Scientist: The target is an AAA+ ATPase domain-containing protein from Cytophagales, possibly just one domain of it: MGNAKSGLVIIVSGLPGSGKSYFAQKLAVTLKAVYLSSDRIRISLQAKGKYTLDDKMYIYRTMAKLTDKHLSRGETVVADATFYHHAMRDLFSGIASKRNSKIAFILVIASEELVRERLAELRADSEADLGVYESMKELFEPYLDEHLVLRSGTDNISEMLTLATSYLRRYE

The starting binder is a nanobody: EVQLVESGGGLVQPGRSLTLSCAASGFTFSKAAMGWYRQAPGKQRELVAAISRGSTKYADSVKGRFTISRDNAKNSIYLQMNSLRPEDTALYYCAAYLGWQTGRYWGQGTQVTVSS

Where is the site?

Colleague: It spans the target's loop residues F140 and P142 to H147, strand residues such as L107 and I109, and nearby helices. Numbering is sequential along each chain, with no antibody scheme. All structures and binding effects here are computed estimates that await experimental confirmation.

Scientist: Is the candidate with W100D and Q101W, in CDR3, predicted to be the better binder?

Colleague: No, predicted worse. Neither it nor the start has a reliable pose, so contacts can't explain why. The start remains the parent sequence, our best so far.

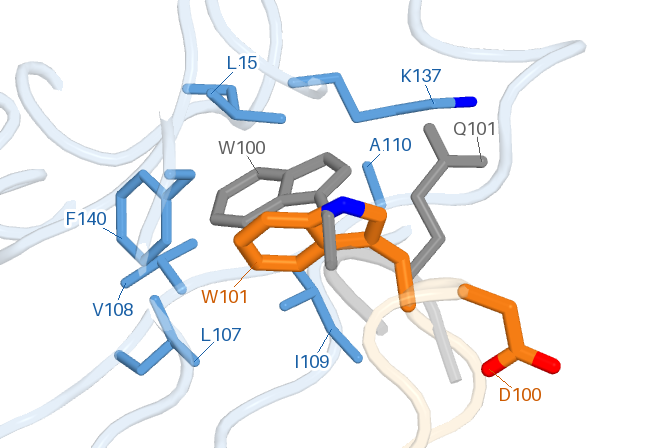
W100D and Q101W near target L15, L107, I109 and F140, with old side chains gray, new ones orange and target residues blue. Each close-up shows one of several predicted models, with close polar atoms joined by dashes; the text follows the consensus of the predictions, so the two can differ.

Scientist: Is predicted binding preserved with K57S in CDR2 and T102K in CDR3?

Colleague: No, it's reduced, and both are dropped. A positive charge moves between loops, but the placement stays uncertain, and neither mutation can be blamed alone.

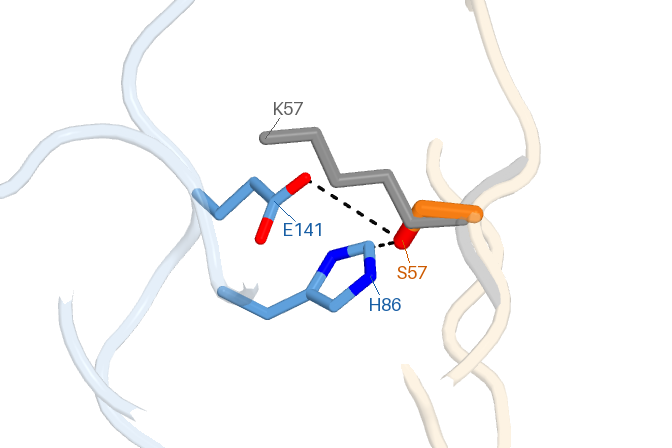
K57S near target H86 and E141, with the old binder laid onto the new pose.

Scientist: True or false: K57R changes predicted binding very little.

Colleague: False; it improves. A credible pose emerges, with the arginine forming salt bridges to target D90 and D145 and resting against L144. Its broad charged tip may span the acids better than lysine's. K57R joins the parent sequence.

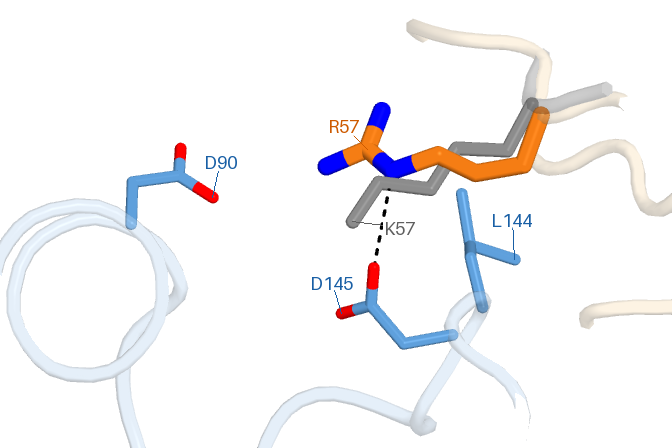
K57R with target D90, L144 and D145.

Scientist: I need a binder at least as good as the parent sequence. Does Y97M in CDR3 clear that bar?

Colleague: No, it's predicted to fall far short. The tyrosine lies against target P142, while methionine leaves no dependable pose. A flat ring probably suits proline better than a flexible chain does. Tyrosine stays.

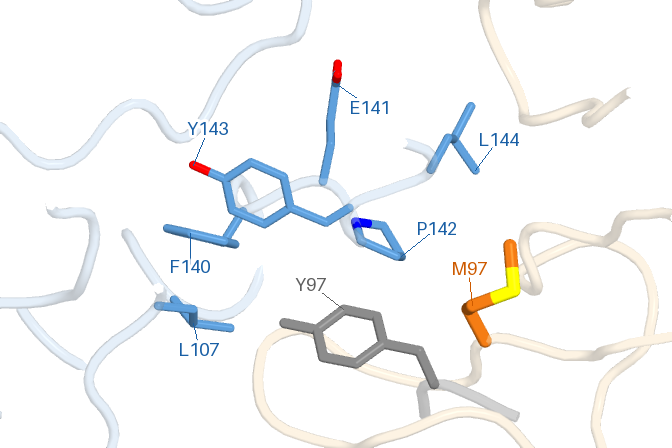
Y97M beside target P142, Y143 and L144.

Scientist: Could R104L in CDR3 give a tighter hold?

Colleague: Yes, a far tighter predicted hold, so it's carried forward. Arginine touches target H147 and hydrogen-bonds to its backbone; leucine instead nestles against both L144 and H147. The pose shifts, bringing binder A33 and Y37 onto target L144, with Y37 also hydrogen-bonding to its backbone. Binder Q44 loses target S166 and R170, but enclosing the hydrophobic L144 seems to outweigh that.

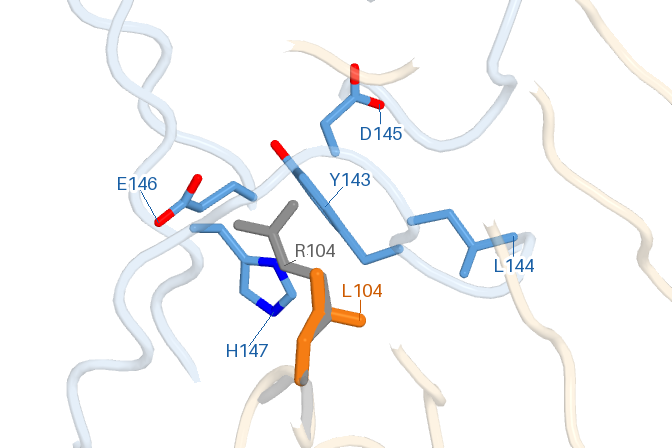
R104L near target L144 and H147, with the old binder laid onto the new pose.

Scientist: Does R53S in CDR2 with W100M in CDR3 retain, exceed or fall short of the parent sequence's binding?

Colleague: It's predicted to exceed it, and both are kept. Neither residue at 53 makes a lasting target contact. Methionine covers the same target patch as tryptophan: L15, L107, I109 and F140. Binder Y97 gains target H147, while binder Q101 loses a hydrogen bond to target R151. Methionine's flexibility may suit that hydrophobic patch, but the mutations' effects can't be separated.

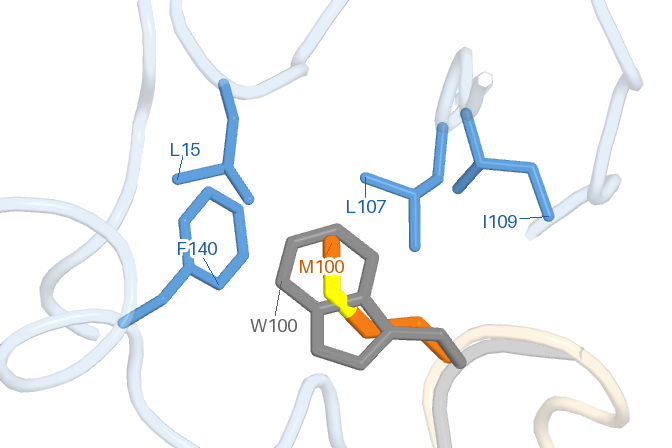
W100M with target L15, L107, I109 and F140.

Scientist: Is the L104R candidate predicted to be the better binder here?

Colleague: No, predicted far worse. With arginine back, leucine's contacts with target L144 and H147 give way to an uncertain placement. That again suggests a preference for a nonpolar side chain, and leucine stays.

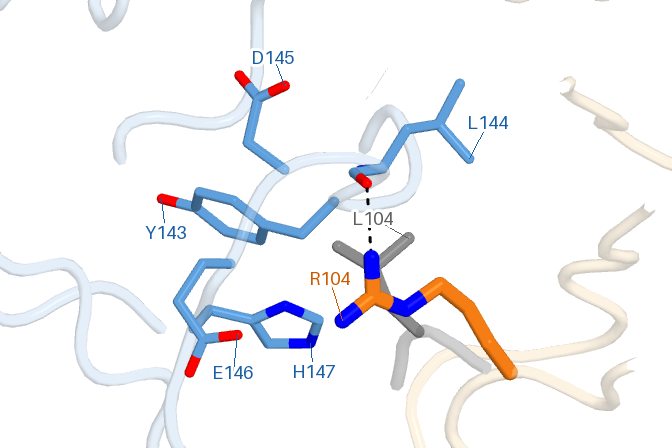
L104R beside target L144, E146 and H147.

Scientist: Is binding preserved with A33I in CDR1?

Colleague: Yes, essentially preserved in the prediction. Both side chains meet target P142 and L144. Binder R45 gains target E146, binder Y97 trades target H147 for L144, and binder Y37 stops leaning on that leucine. The extra bulk seems only to rearrange contacts, so the parent sequence stands.

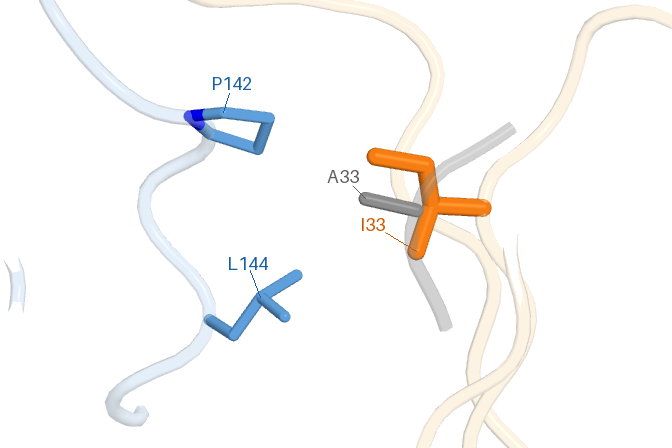
A33I with target P142 and L144.

Scientist: True or false: Y97F with L104F changes predicted binding very little.

Colleague: False; it deteriorates sharply. In the parent sequence, Y97 meets target P142, Y143 and H147, and L104 meets target L144 and H147. The candidate can't be placed reliably and is set aside. The missing hydroxyl, the bulkier ring at 104, or both could be responsible.

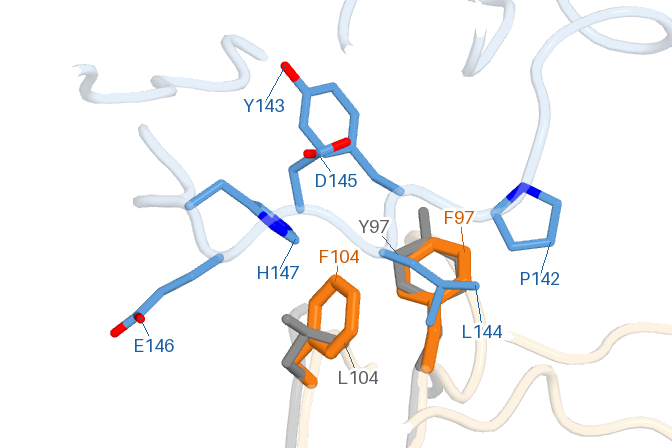
Y97F and L104F near target P142 to H147, with the candidate laid onto the earlier pose.

Scientist: Is A50T with R57K, both in CDR2, at least as good as the parent sequence?

Colleague: Yes, it's predicted to match it. Threonine sits against target L144, which alanine only grazes. Binder R57 by now lies against target H86, near the like-charged R89, whereas lysine forms a salt bridge with target D90. Binder Q44 loses target K102. The apparent local gains bring no net benefit, so neither mutation is kept.

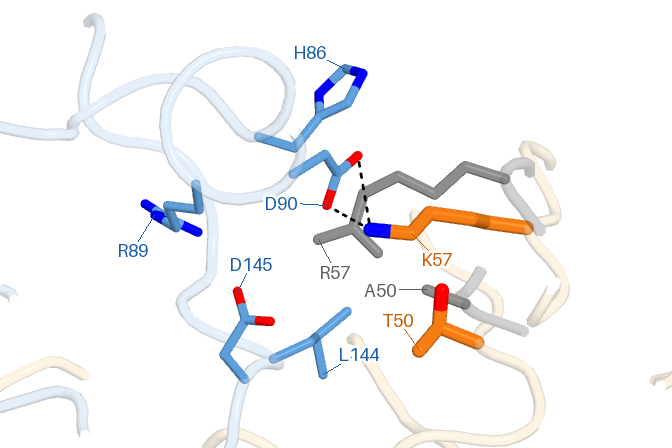
A50T and R57K with target H86, R89, D90 and L144.

Scientist: Could Y97I tighten the hold?

Colleague: No, the modelled hold is far looser. Isoleucine meets target L144 instead of P142, Y143 and H147. Binder A50 gains L144 too, but binder A33 loses target P142 and L144, and binder M100 loses target L15. A short branched chain apparently can't replace the ring's reach along this loop, so tyrosine remains.

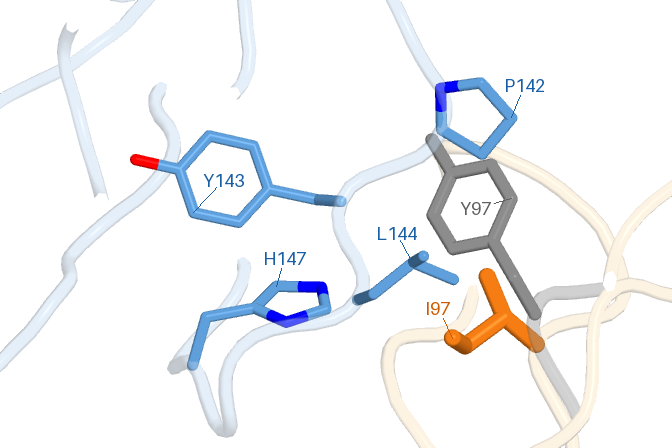
Y97I with target P142, Y143, L144 and H147.

Scientist: Does R57K alone retain, exceed or fall short of the parent sequence's binding?

Colleague: It's predicted to retain it. Lysine again swaps the neighborhood of target H86 and R89 for a salt bridge to D90, while binder Y37 loses its packing against target L144. Either positive residue seems to serve in this background, and arginine stays.

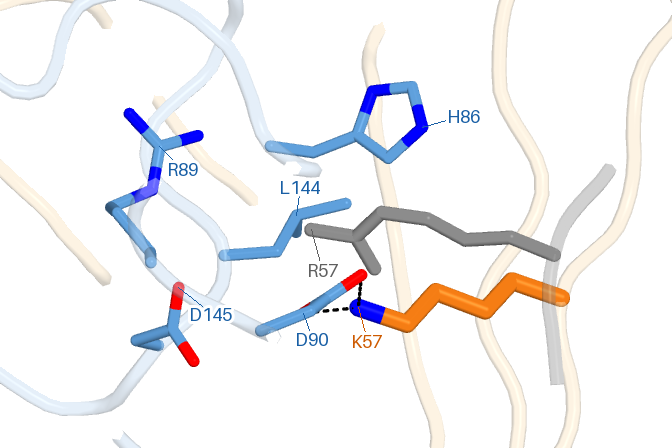
R57K with target H86, R89 and D90.

Scientist: Is A33I combined with G103L, in CDR3, predicted to bind better?

Colleague: No, far worse, so neither is adopted. Binder A33 contacts target P142 and L144, and binder G103 just brushes target H147 and V149; the candidate has no trustworthy pose. Since A33I alone changes little, suspicion falls on G103L or the combination.

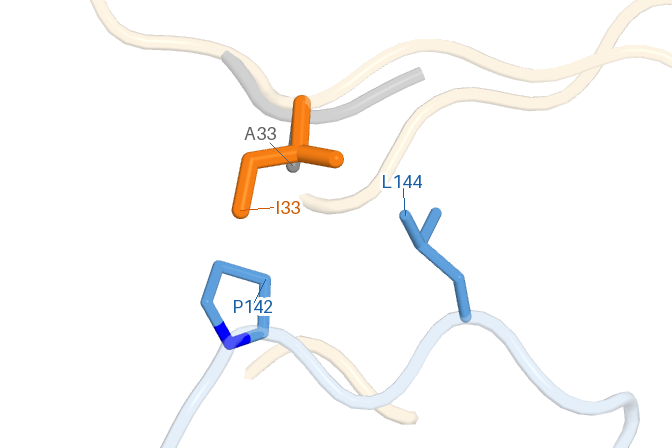
A33I near target P142 and L144, with the candidate laid onto the earlier pose.

Scientist: Is predicted binding preserved with G35M in CDR1 plus R57K?

Colleague: No, it's reduced, and the parent sequence stands. Glycine skims target L144, and methionine only skims Y143 and L144. The pose shifts, moving position 57 from target H86 to L144 and a salt bridge with D145. Binder Q44 regains target S166 and R170, but binder A33 and Y37 lose target L144. R57K alone is neutral, so methionine's bulk probably displaces the binder.

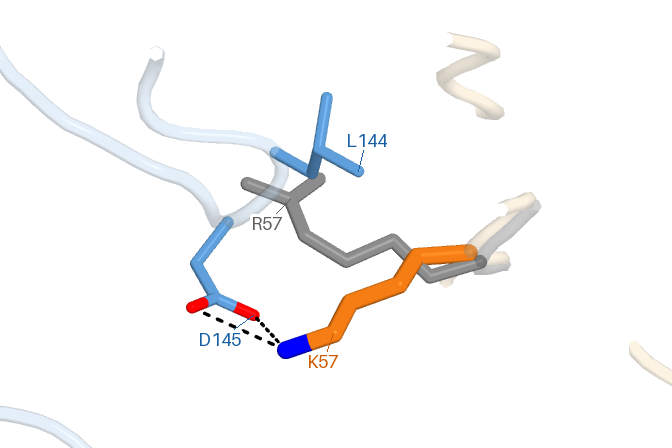
R57K near target L144 and D145, with the old binder laid onto the new pose.

Scientist: True or false: G103Y changes predicted binding very little.

Colleague: False; it deteriorates greatly, so glycine stays. Its light touch on target H147 and V149 gives way to an unresolved pose. There may be no room for a ring.

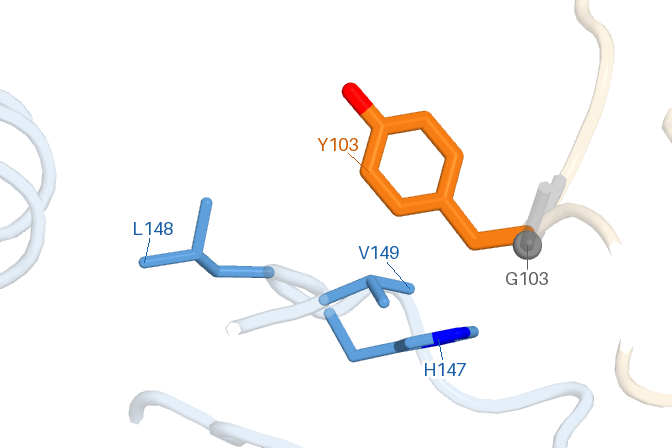
G103Y near target H147, L148 and V149, with the candidate laid onto the earlier pose.

Scientist: Does G103T clear the bar set by the parent sequence?

Colleague: No, it's predicted to fall far short and is dropped. Even this modest side chain, where glycine borders target H147 and V149, leaves no convincing pose. Space may be tight, or CDR3 may need backbone angles that glycine adopts most easily.

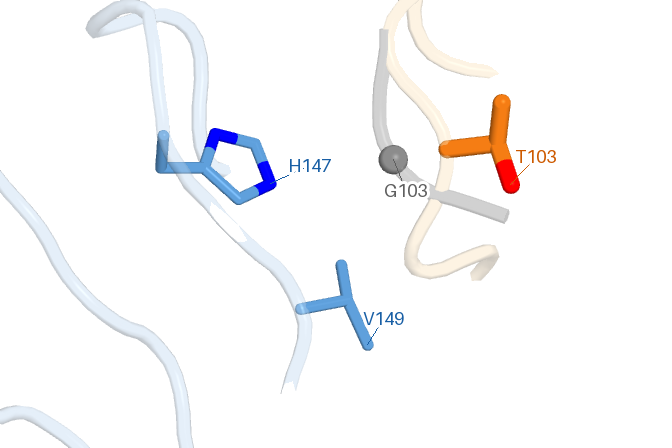
G103T near target H147 and V149, with the candidate laid onto the earlier pose.

Scientist: Could Y97A give a tighter hold?

Colleague: No, the computed hold is far looser. Alanine touches target L144 in place of P142, Y143 and H147, and the pose shifts. Binder K31 gains a salt bridge to target E138 and binder S55 reaches target H86, but binder A33 and Y37 lose packing against target L144, and binder Q44 loses target K102. Tyrosine seems to help position the whole interface, and it stays.

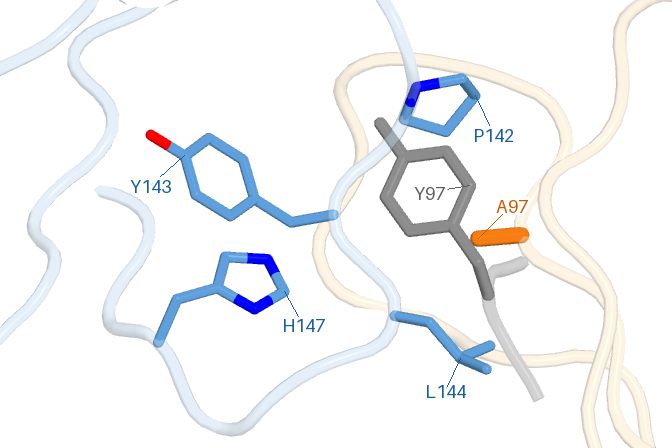
Y97A with target P142, Y143, L144 and H147.

Scientist: Which candidate ranks best overall?

Colleague: The one carrying R53S, K57R, W100M and R104L, predicted to bind far better than the start, with a confidently modelled interface: EVQLVESGGGLVQPGRSLTLSCAASGFTFSKAAMGWYRQAPGKQRELVAAISSGSTRYADSVKGRFTISRDNAKNSIYLQMNSLRPEDTALYYCAAYLGMQTGLYWGQGTQVTVSS

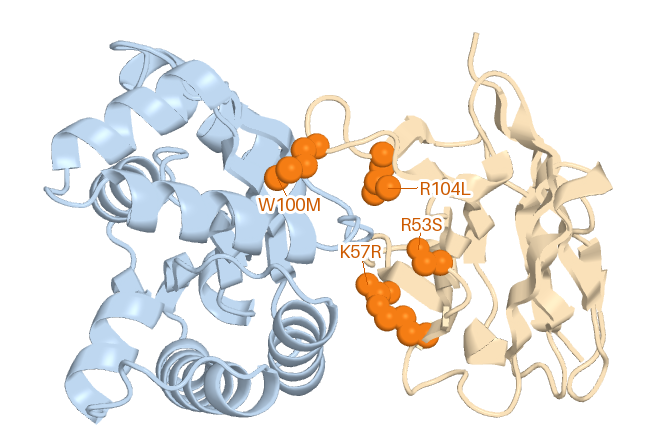
The final complex, with the target pale blue, the binder pale orange and side chains that differ from the start as orange spheres.

Scientist: So what does this target want from a binder?

Colleague: The predictions favor close packing around the target's P142 to H147 loop. On the binder, that means tyrosine at 97, leucine at 104, alanine or isoleucine at 33, and Y37 hydrogen-bonding to the backbone of target L144. Binder M100, favored together with S53, covers the hydrophobic patch around target L107 and I109. At 57, arginine beats lysine in the starting background, but they tie in the final one. The framework contributes too, with Q44 against target K102 and Y171, and R45 and W106 at target E146.

The predictions argue against replacing binder Y97 or G103 and against arginine at 104. Less certainly, since these come with other mutations, they also disfavor bulk at 35 and an acid at 100.